A phenylalanine on a loop of alkyl hydroperoxide reductase C, a bacterial peroxide-reducing enzyme, lay at the centre of the site occupied by an 80-residue helical minibinder. All structures and binding effects described here were predicted by a model, and none is an experimental result.

The target sequence was: MLKPGDAAPGWDLPCVLDGRVTRLRLDQIRSGMIVVFFYPRDFSFICPTEVIGFHKARPAFRQEQASIVGISVDSAESHLHWSHELGGISYPLVADEGGKLARQYGVLDEREQAAMRATFVLDAQRIVVYALASSVNVGRSVSETLRVVRALRSGRLCPADWQPGNEFESAEQKF

The starting binder was: HSPEDYMSLAELKRRTRRLIRAVRRMIRYLERQLERTRRSDDYEYYLALYRYYRRMLKRLTRAVRRSDRAALVDILFRNR

Predicted complex (target, then binder):
């Protein structure tokens, strides 16, 4: 699995954005940070809560100069229909057919031939600065991902359970 | 070759009915969340989920009712 300090592998893959099949390269994304999240499969029980959750939170990520990209092994055609069923998803859904990208990130479940639930935050140089993986039955927290992006963007020391506008300044206080 | 390809129709239906029960519980949870969040920014999040799970429930129940082996196999494969 990729870890903080690793360079993110580049890619050029089909995706769905704005209700259309297109292509996306990692090097085309110009935001300061990128949230890259992997999920197992379209049309499943848990994944909709995550994909719609990131969609609803996208304005807050954009305020932090962070883009969102969702990735699964499903085809772009599958993503197109699924995005429509979810009410339209405002960030790219990338088609990693065959799981090559998930394998390069170290998050392919080889038995299931599907990505694990994994989240990476990439910096401006596309270095991994945060990585999380969880079991298939534990939906990831979108709000925790946003908290991490905010902490990373602050460029300051952020204590445990940090929230914006809180203990961050306290960590600079004399003791 | 997925394990679902080798299951009997009765087993496929039995497993899909378990998923149906989970989807019904999610719908009831979402109905409570819609009422709780009627005047908040979270309402639209729960509404989008509610619409999706209502459609999922229709697909699952239709597949069981029609004994649609191909649909049951696909459903269970995606929800391993």
């Amino acid at each position: 699995m990729l870890k903080p300090g690793d360079a993110a592998p580049g890619w050029d893959l089909p995706c769905v954005l704005d209700g259309r099949v297109t292509r996306l390269r990692l090097d085309q994304i110009r935001s300061g940070m990128i949230v890259v999240f992997f999920y197992p499969r379209d049309f499943s029980f848990i994944c909709p809560t995550e994909v719609i959750g990131f969609h609803k939170a996208r304005p807050a990520f954009r305020q932090e100069q962070a883009s969102i990209v969702g990735i699964s092994v499903d085809s772009a055609e599958s993503h197109l229909h699924w995005s429509h069923e979810l009410g339209g998803i405002s960030y790219p859904l990338v088609a990693d057919e065959g799981g090559k990208l998930a394998r390069q990130y170290g998050v392919l479940d080889e038995r299931e031939q599907a990505a694990m639930r994994a989240t990476f935050v990439l910096d401006a140089q596309r270095i991994v600065v945060y990585a999380l993986a969880s079991s298939v039955n534990v939906g990831r927290s979108v709000s925790e991902t946003l908290r991490v992006v905010r902490a990373l963007r602050s460029g300051r020391l952020c204590p445990a359970d940090w929230q914006p506008g809180n203990e961050f300044e306290s960590a600079e206080q004399k003791f | 070759h997925s394990p679902e390809d080798y299951m009997s129709l009765a087993e496929l239906k039995r497993r899909t009915r378990r998923l149906i029960r989970a989807v019904r519980r999610m719908i009831r949870y979402l109905e409570r969340q819609l009422e709780r969040t009627r005047r908040s920014d979270d309402y639209e999040y729960y509404l989008a989920l509610y619409r999706y799970y209502r459609r999922m429930l229709k697909r699952l129940t239709r597949a069981v009712r029609r004994s649609d082996r191909a649909a049951l196999v696909d459903i269970l494969f995606r929800n391993r």

That phenylalanine, Phe45, was surrounded by the binder's Leu19, Ala22, Val23 and Met26 from the first helix and Tyr53 and Met56 from the second. The second helix also ran across a largely nonpolar patch formed by the target's Pro48, Thr49 and Ile52, while the binder's C-terminal end met the target's charged Arg41, Asp74 and Glu112. Each variant was built from, and compared with, the best design so far, termed the incumbent.

The first variant, with glutamine in place of Leu49 and proline in place of Arg59, scored far below the starting design. Leu49 had covered the nonpolar patch, and Arg59 had formed a salt bridge with target Glu85. The variant could not be placed reliably on the target. Either a polar amide on the patch or a proline within the second helix could have been responsible.

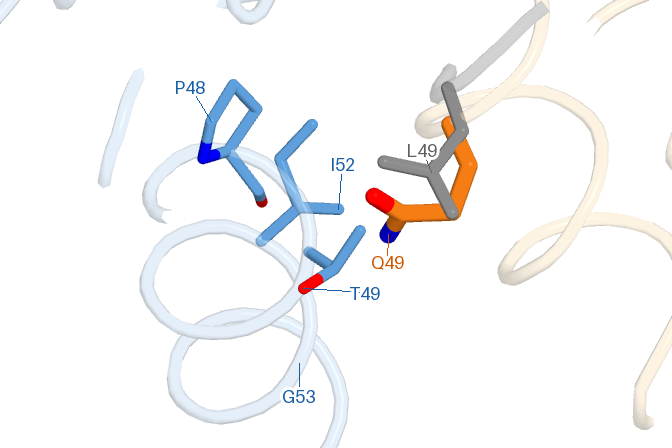
Glutamine in place of Leu49, superposed on the earlier pose near target Pro48, Thr49 and Ile52, with the old side chain gray, the new one orange and target residues blue. Throughout, dashed lines are the polar contacts of just the one model drawn; only those that persist from model to model count as bonds in the text.

Isoleucine in place of Ala22, phenylalanine in place of Tyr45 and lysine in place of Leu49 were together predicted to be severely damaging. Again no dependable binding geometry emerged. Ala22 had adjoined target Phe45, and binder Tyr45 had hydrogen-bonded to the backbone of target Thr49. Putting a charge on the nonpolar patch was a plausible cause, though it was not tested alone.

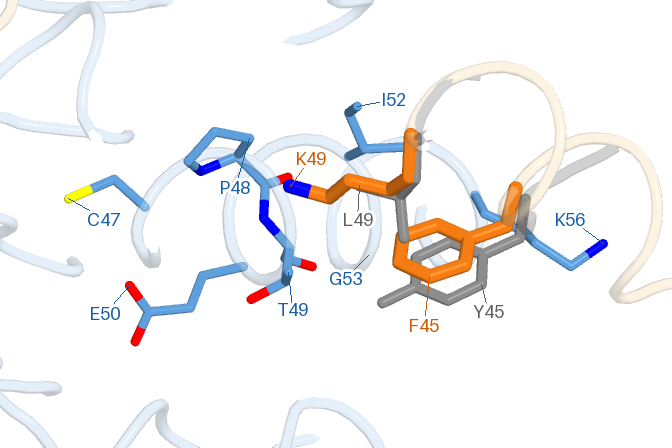
Phenylalanine in place of Tyr45 and lysine in place of Leu49, superposed on the earlier pose near target Pro48, Thr49, Ile52 and Lys56.

Histidine in place of Arg55 was predicted to be tolerated, with no clear gain or loss. The second-helix arginine had only grazed target Glu85, whereas histidine lay against it and formed a hydrogen bond. An exposed bond of this kind may gain little over bonding to water. The starting design remained the incumbent.

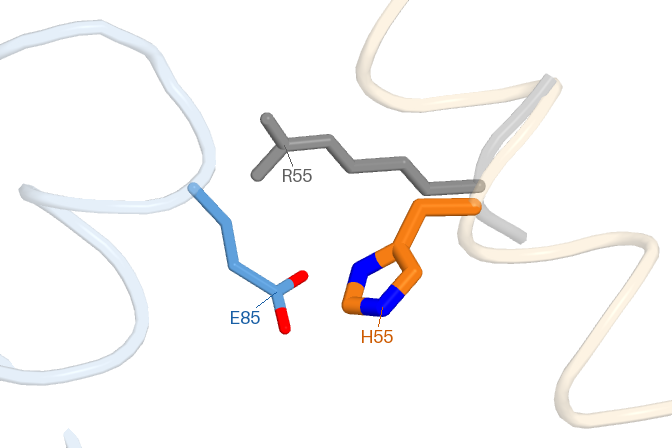
Histidine in place of Arg55, beside target Glu85.

A variant with tyrosine in place of Met56, aspartate in place of Arg78 and asparagine in place of Arg80 was predicted to bind more weakly. Arg78 had rested on the target's Arg41 and Phe43, bonded to its Asp42 backbone and paired with its Asp74. Aspartate, perhaps repelled by those acids, held no stable contact. The salt bridge from Arg80 to target Glu112 also disappeared, as did the packing of position 56 against Phe45.

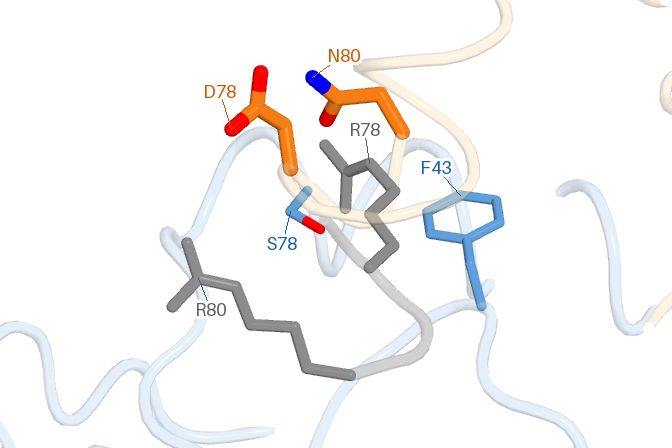
Aspartate in place of Arg78 and asparagine in place of Arg80, near target Phe43 and Ser78, with the old binder superposed on the new pose.

With isoleucine in place of Arg55 and glycine in place of Ser67, the binder scored above the incumbent. Isoleucine settled against target Glu85, and binder Tyr52 exchanged its hydrogen bond to the target's Ser44 backbone for packing and a hydrogen bond with Trp82. Loop position 67 made no lasting contact, so closer packing around Ile55 seemed the likelier explanation, although neither change was isolated. Both were carried forward.

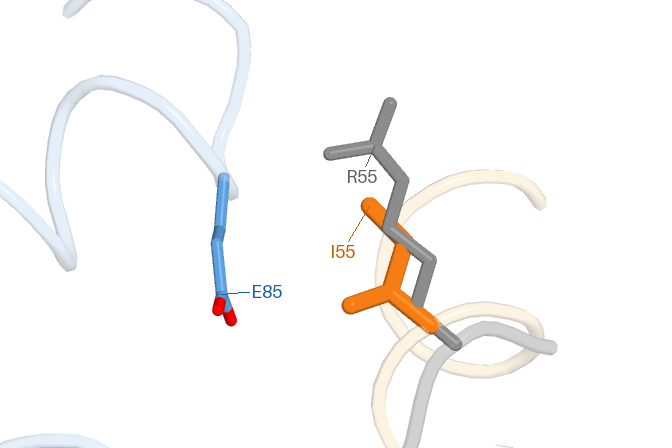
Isoleucine in place of Arg55, beside target Glu85.

Serine in place of Thr37 and phenylalanine in place of Leu57 scored about level with the new incumbent and were not adopted. Neither position, one in a loop and the other in the second helix, engaged the target steadily before or after.

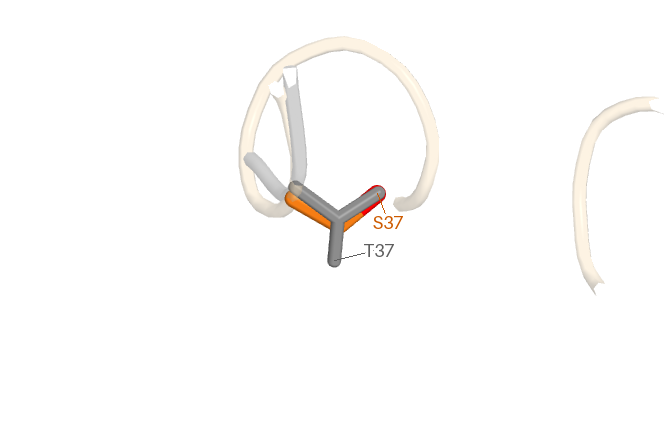
Serine in place of Thr37, with no target residue near enough to be drawn.

The combination of alanine in place of Leu60, proline in place of Phe77 and glutamine in place of Arg78 was computed to be unfavorable. Glutamine still touched target Phe43 but lacked the arginine's bonds to the target's Asp42 and Asp74. Proline scarcely reached Arg41 and may have distorted the third helix, while position 60 lay outside the interface.

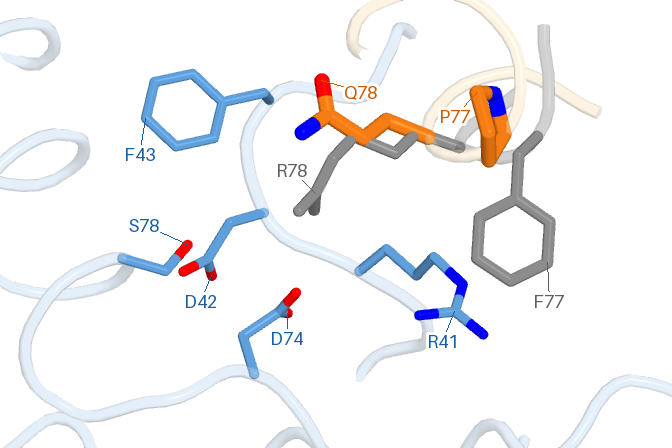
Glutamine in place of Arg78 and proline in place of Phe77, near target Arg41, Asp42, Phe43 and Asp74.

Glutamate in place of Met26, accompanied by serine in place of Thr37 and phenylalanine in place of Leu57, was predicted to strengthen binding. Because the latter pair had been neutral, the gain pointed to Glu26, at least in their company. It leaned on target Phe45 as methionine had, and binder Tyr52 regained its bond to Ser44, but the contacts did not show why glutamate was preferred. All three changes entered the incumbent.

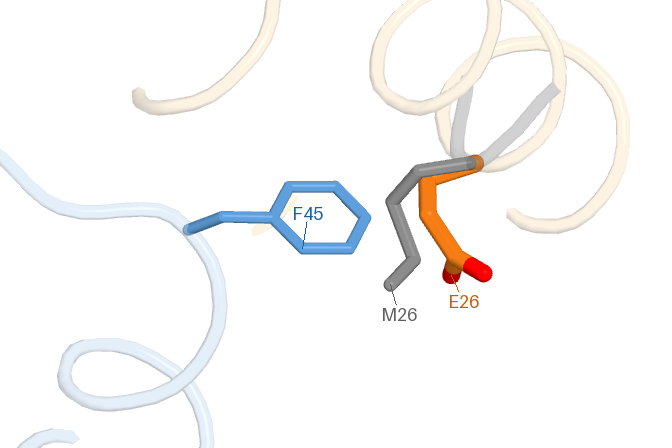
Glutamate in place of Met26, beside target Phe45.

Valine in place of Ala22, lysine in place of Leu49 and aspartate in place of Asn79 were predicted to weaken binding greatly. Asn79 had hydrogen-bonded to the backbone of target Phe45, but the new complex was too uncertain for its contacts to be read. As with the earlier lysine at position 49, a charge on the nonpolar patch was suspected.

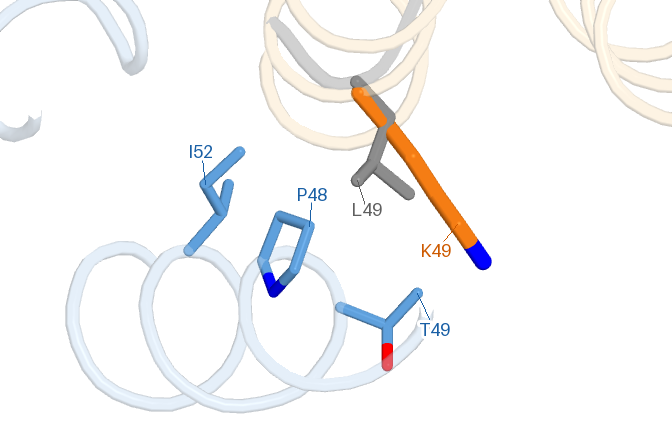
Lysine in place of Leu49, superposed on the earlier pose near target Pro48, Thr49 and Ile52.

A variant carrying serine in place of Ala48, histidine in place of Ile55 and lysine in place of Arg80 scored far below the incumbent. The new residues still met the target's Ile52, Glu85 and Glu112, respectively. Lysine kept the salt bridge without the accompanying packing, and binder Arg78 slipped off Phe43, but these modest differences did not explain so large a decline.

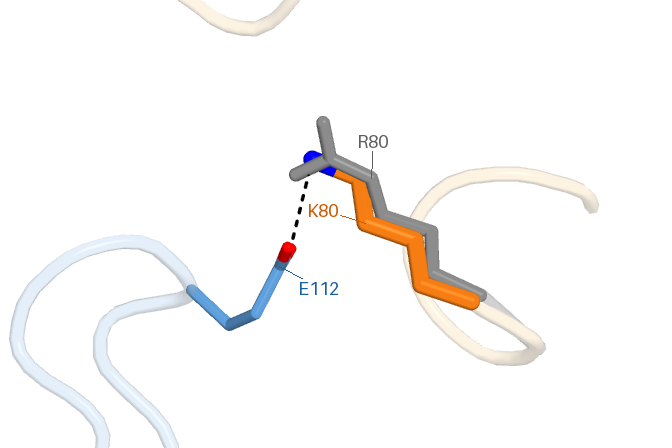
Lysine in place of Arg80, beside target Glu112.

Phenylalanine in place of both Val23 and Tyr45, with valine in place of Arg78, was predicted to be damaging. Without its hydroxyl, binder residue 45 no longer bonded to target Thr49, and valine touched Ser44 instead of the arginine's partners. The binder's Leu19 and Met56 also left target Phe45, possibly displaced by the larger ring at position 23.

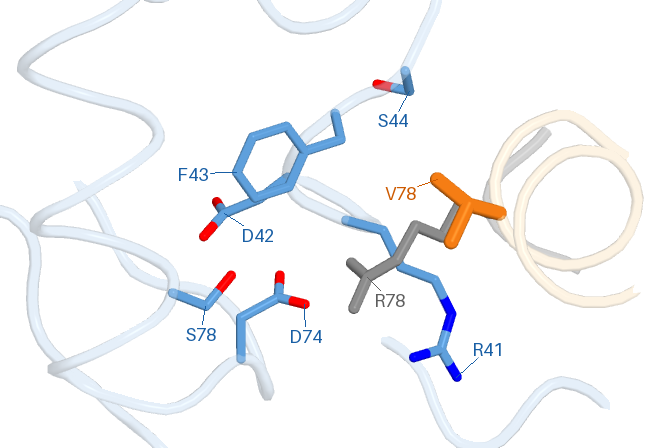
Valine in place of Arg78, near target Arg41, Phe43, Ser44 and Asp74.

When serine stood in place of Leu49, histidine in place of Arg59 and tyrosine in place of Phe77, the design was predicted to bind far more weakly. Tyrosine preserved the contact with target Arg41, but the small, polar serine only brushed Ile52, and histidine lost the salt bridge to Glu85. Uncovering the nonpolar patch probably contributed.

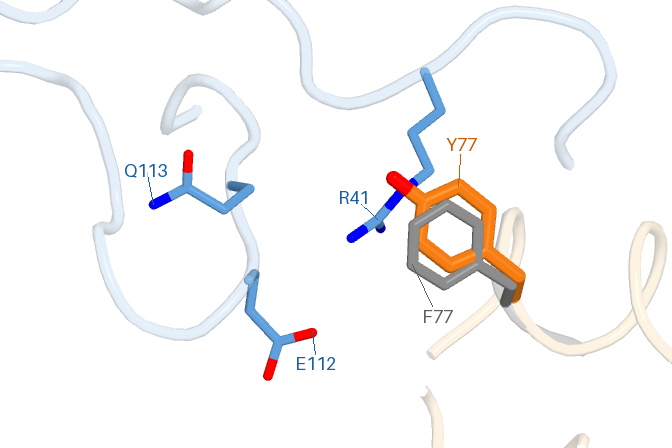
Tyrosine in place of Phe77, near target Arg41, Glu112 and Gln113.

Methionine in place of Phe77, introduced alone, was predicted to be advantageous and was retained. This third-helix position lay against target Arg41 with either residue, and binder Tyr53 gained contact with Pro48. The flexible methionine may have fitted along the arginine better than a rigid ring did.

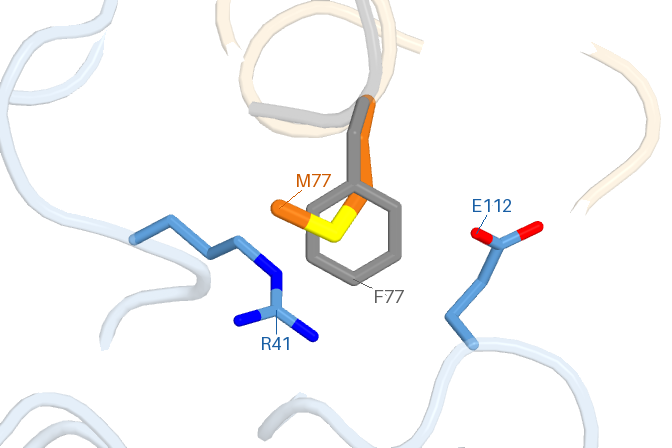
Methionine in place of Phe77, near target Arg41 and Glu112.

Leucine in place of the binder's Asp42 and tyrosine in place of Leu49 were computed to be strongly unfavorable. The first change removed a salt bridge from the second helix to target Lys56. The tyrosine bonded to the target backbone at Thr49 and Gly53 but left Pro48, and binder Tyr45 lost much of its hold. The new bonds apparently could not offset these losses.

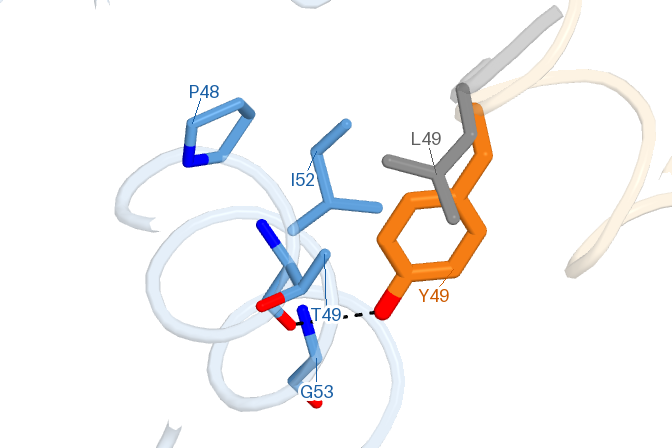
Tyrosine in place of Leu49, near target Pro48, Thr49, Ile52 and Gly53.

Phenylalanine in place of Ile55, serine in place of Arg78 and proline in place of Arg80 together scored below the incumbent. The ring reached target Phe43 as well as Glu85, but the binder's salt bridges to Asp74, Glu112 and Glu85 were all lost, which probably outweighed the added packing.

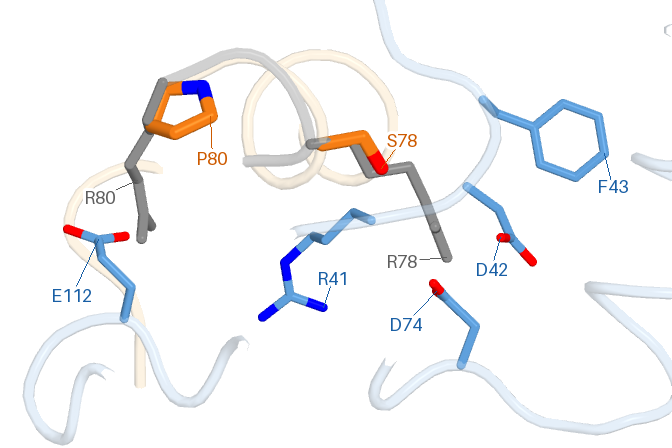
Serine in place of Arg78 and proline in place of Arg80, near target Arg41, Asp74 and Glu112.

Leucine in place of Tyr52 was by itself predicted to weaken binding sharply. From the middle of the second helix, leucine still reached the target's Pro48, Glu85 and Leu86, but it neither touched Trp82 nor bonded to the Ser44 backbone. The binder's Ala22, Tyr53 and Ile55 also lost contacts, suggesting that the tyrosine's ring and hydroxyl helped seat the wider interface.

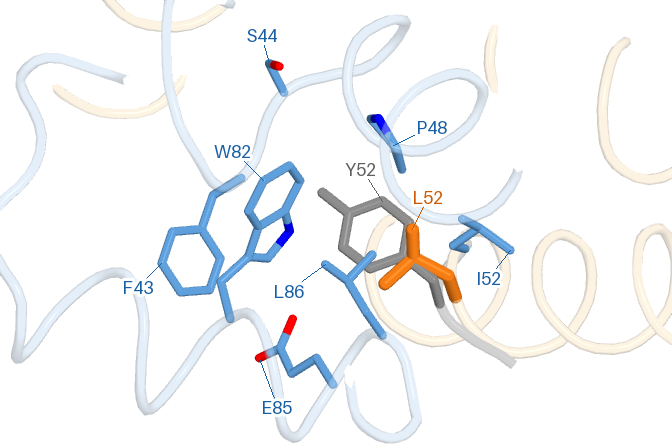
Leucine in place of Tyr52, near target Ser44, Pro48, Trp82, Glu85 and Leu86.

The best design overall carried Glu26, Ser37, Ile55, Phe57, Gly67 and Met77. It scored far above the starting binder, and its interface was predicted with confidence.

Its sequence was: HSPEDYMSLAELKRRTRRLIRAVRREIRYLERQLERSRRSDDYEYYLALYRYYRIMFKRLTRAVRRGDRAALVDILMRNR

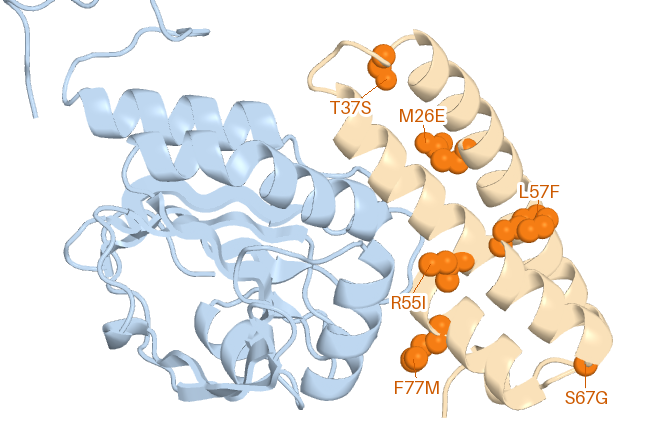
The final complex, with the target pale blue, the binder pale orange and side chains differing from the start shown as orange spheres.

Taken together, the predictions favored a binder that enclosed target Phe45 with mostly nonpolar side chains, covered the Pro48, Thr49 and Ile52 patch with leucine at position 49, and spanned Ser44 and Trp82 with tyrosine at position 52. Around this centre they favored backbone hydrogen bonds from the binder's Tyr45, Tyr53 and Asn79, arginines at 59, 78 and 80 facing the target's acids, and aspartate at 42 facing Lys56, although that evidence came from contacts and combined changes. Predicted gains accompanied glutamate at 26, isoleucine at 55 and methionine at 77. The designs to avoid, by the same predictions, were those that put a polar, charged or bulky aromatic residue at 49, reduced Tyr52 to leucine, or gave up Arg78 and the other salt bridges at the rim.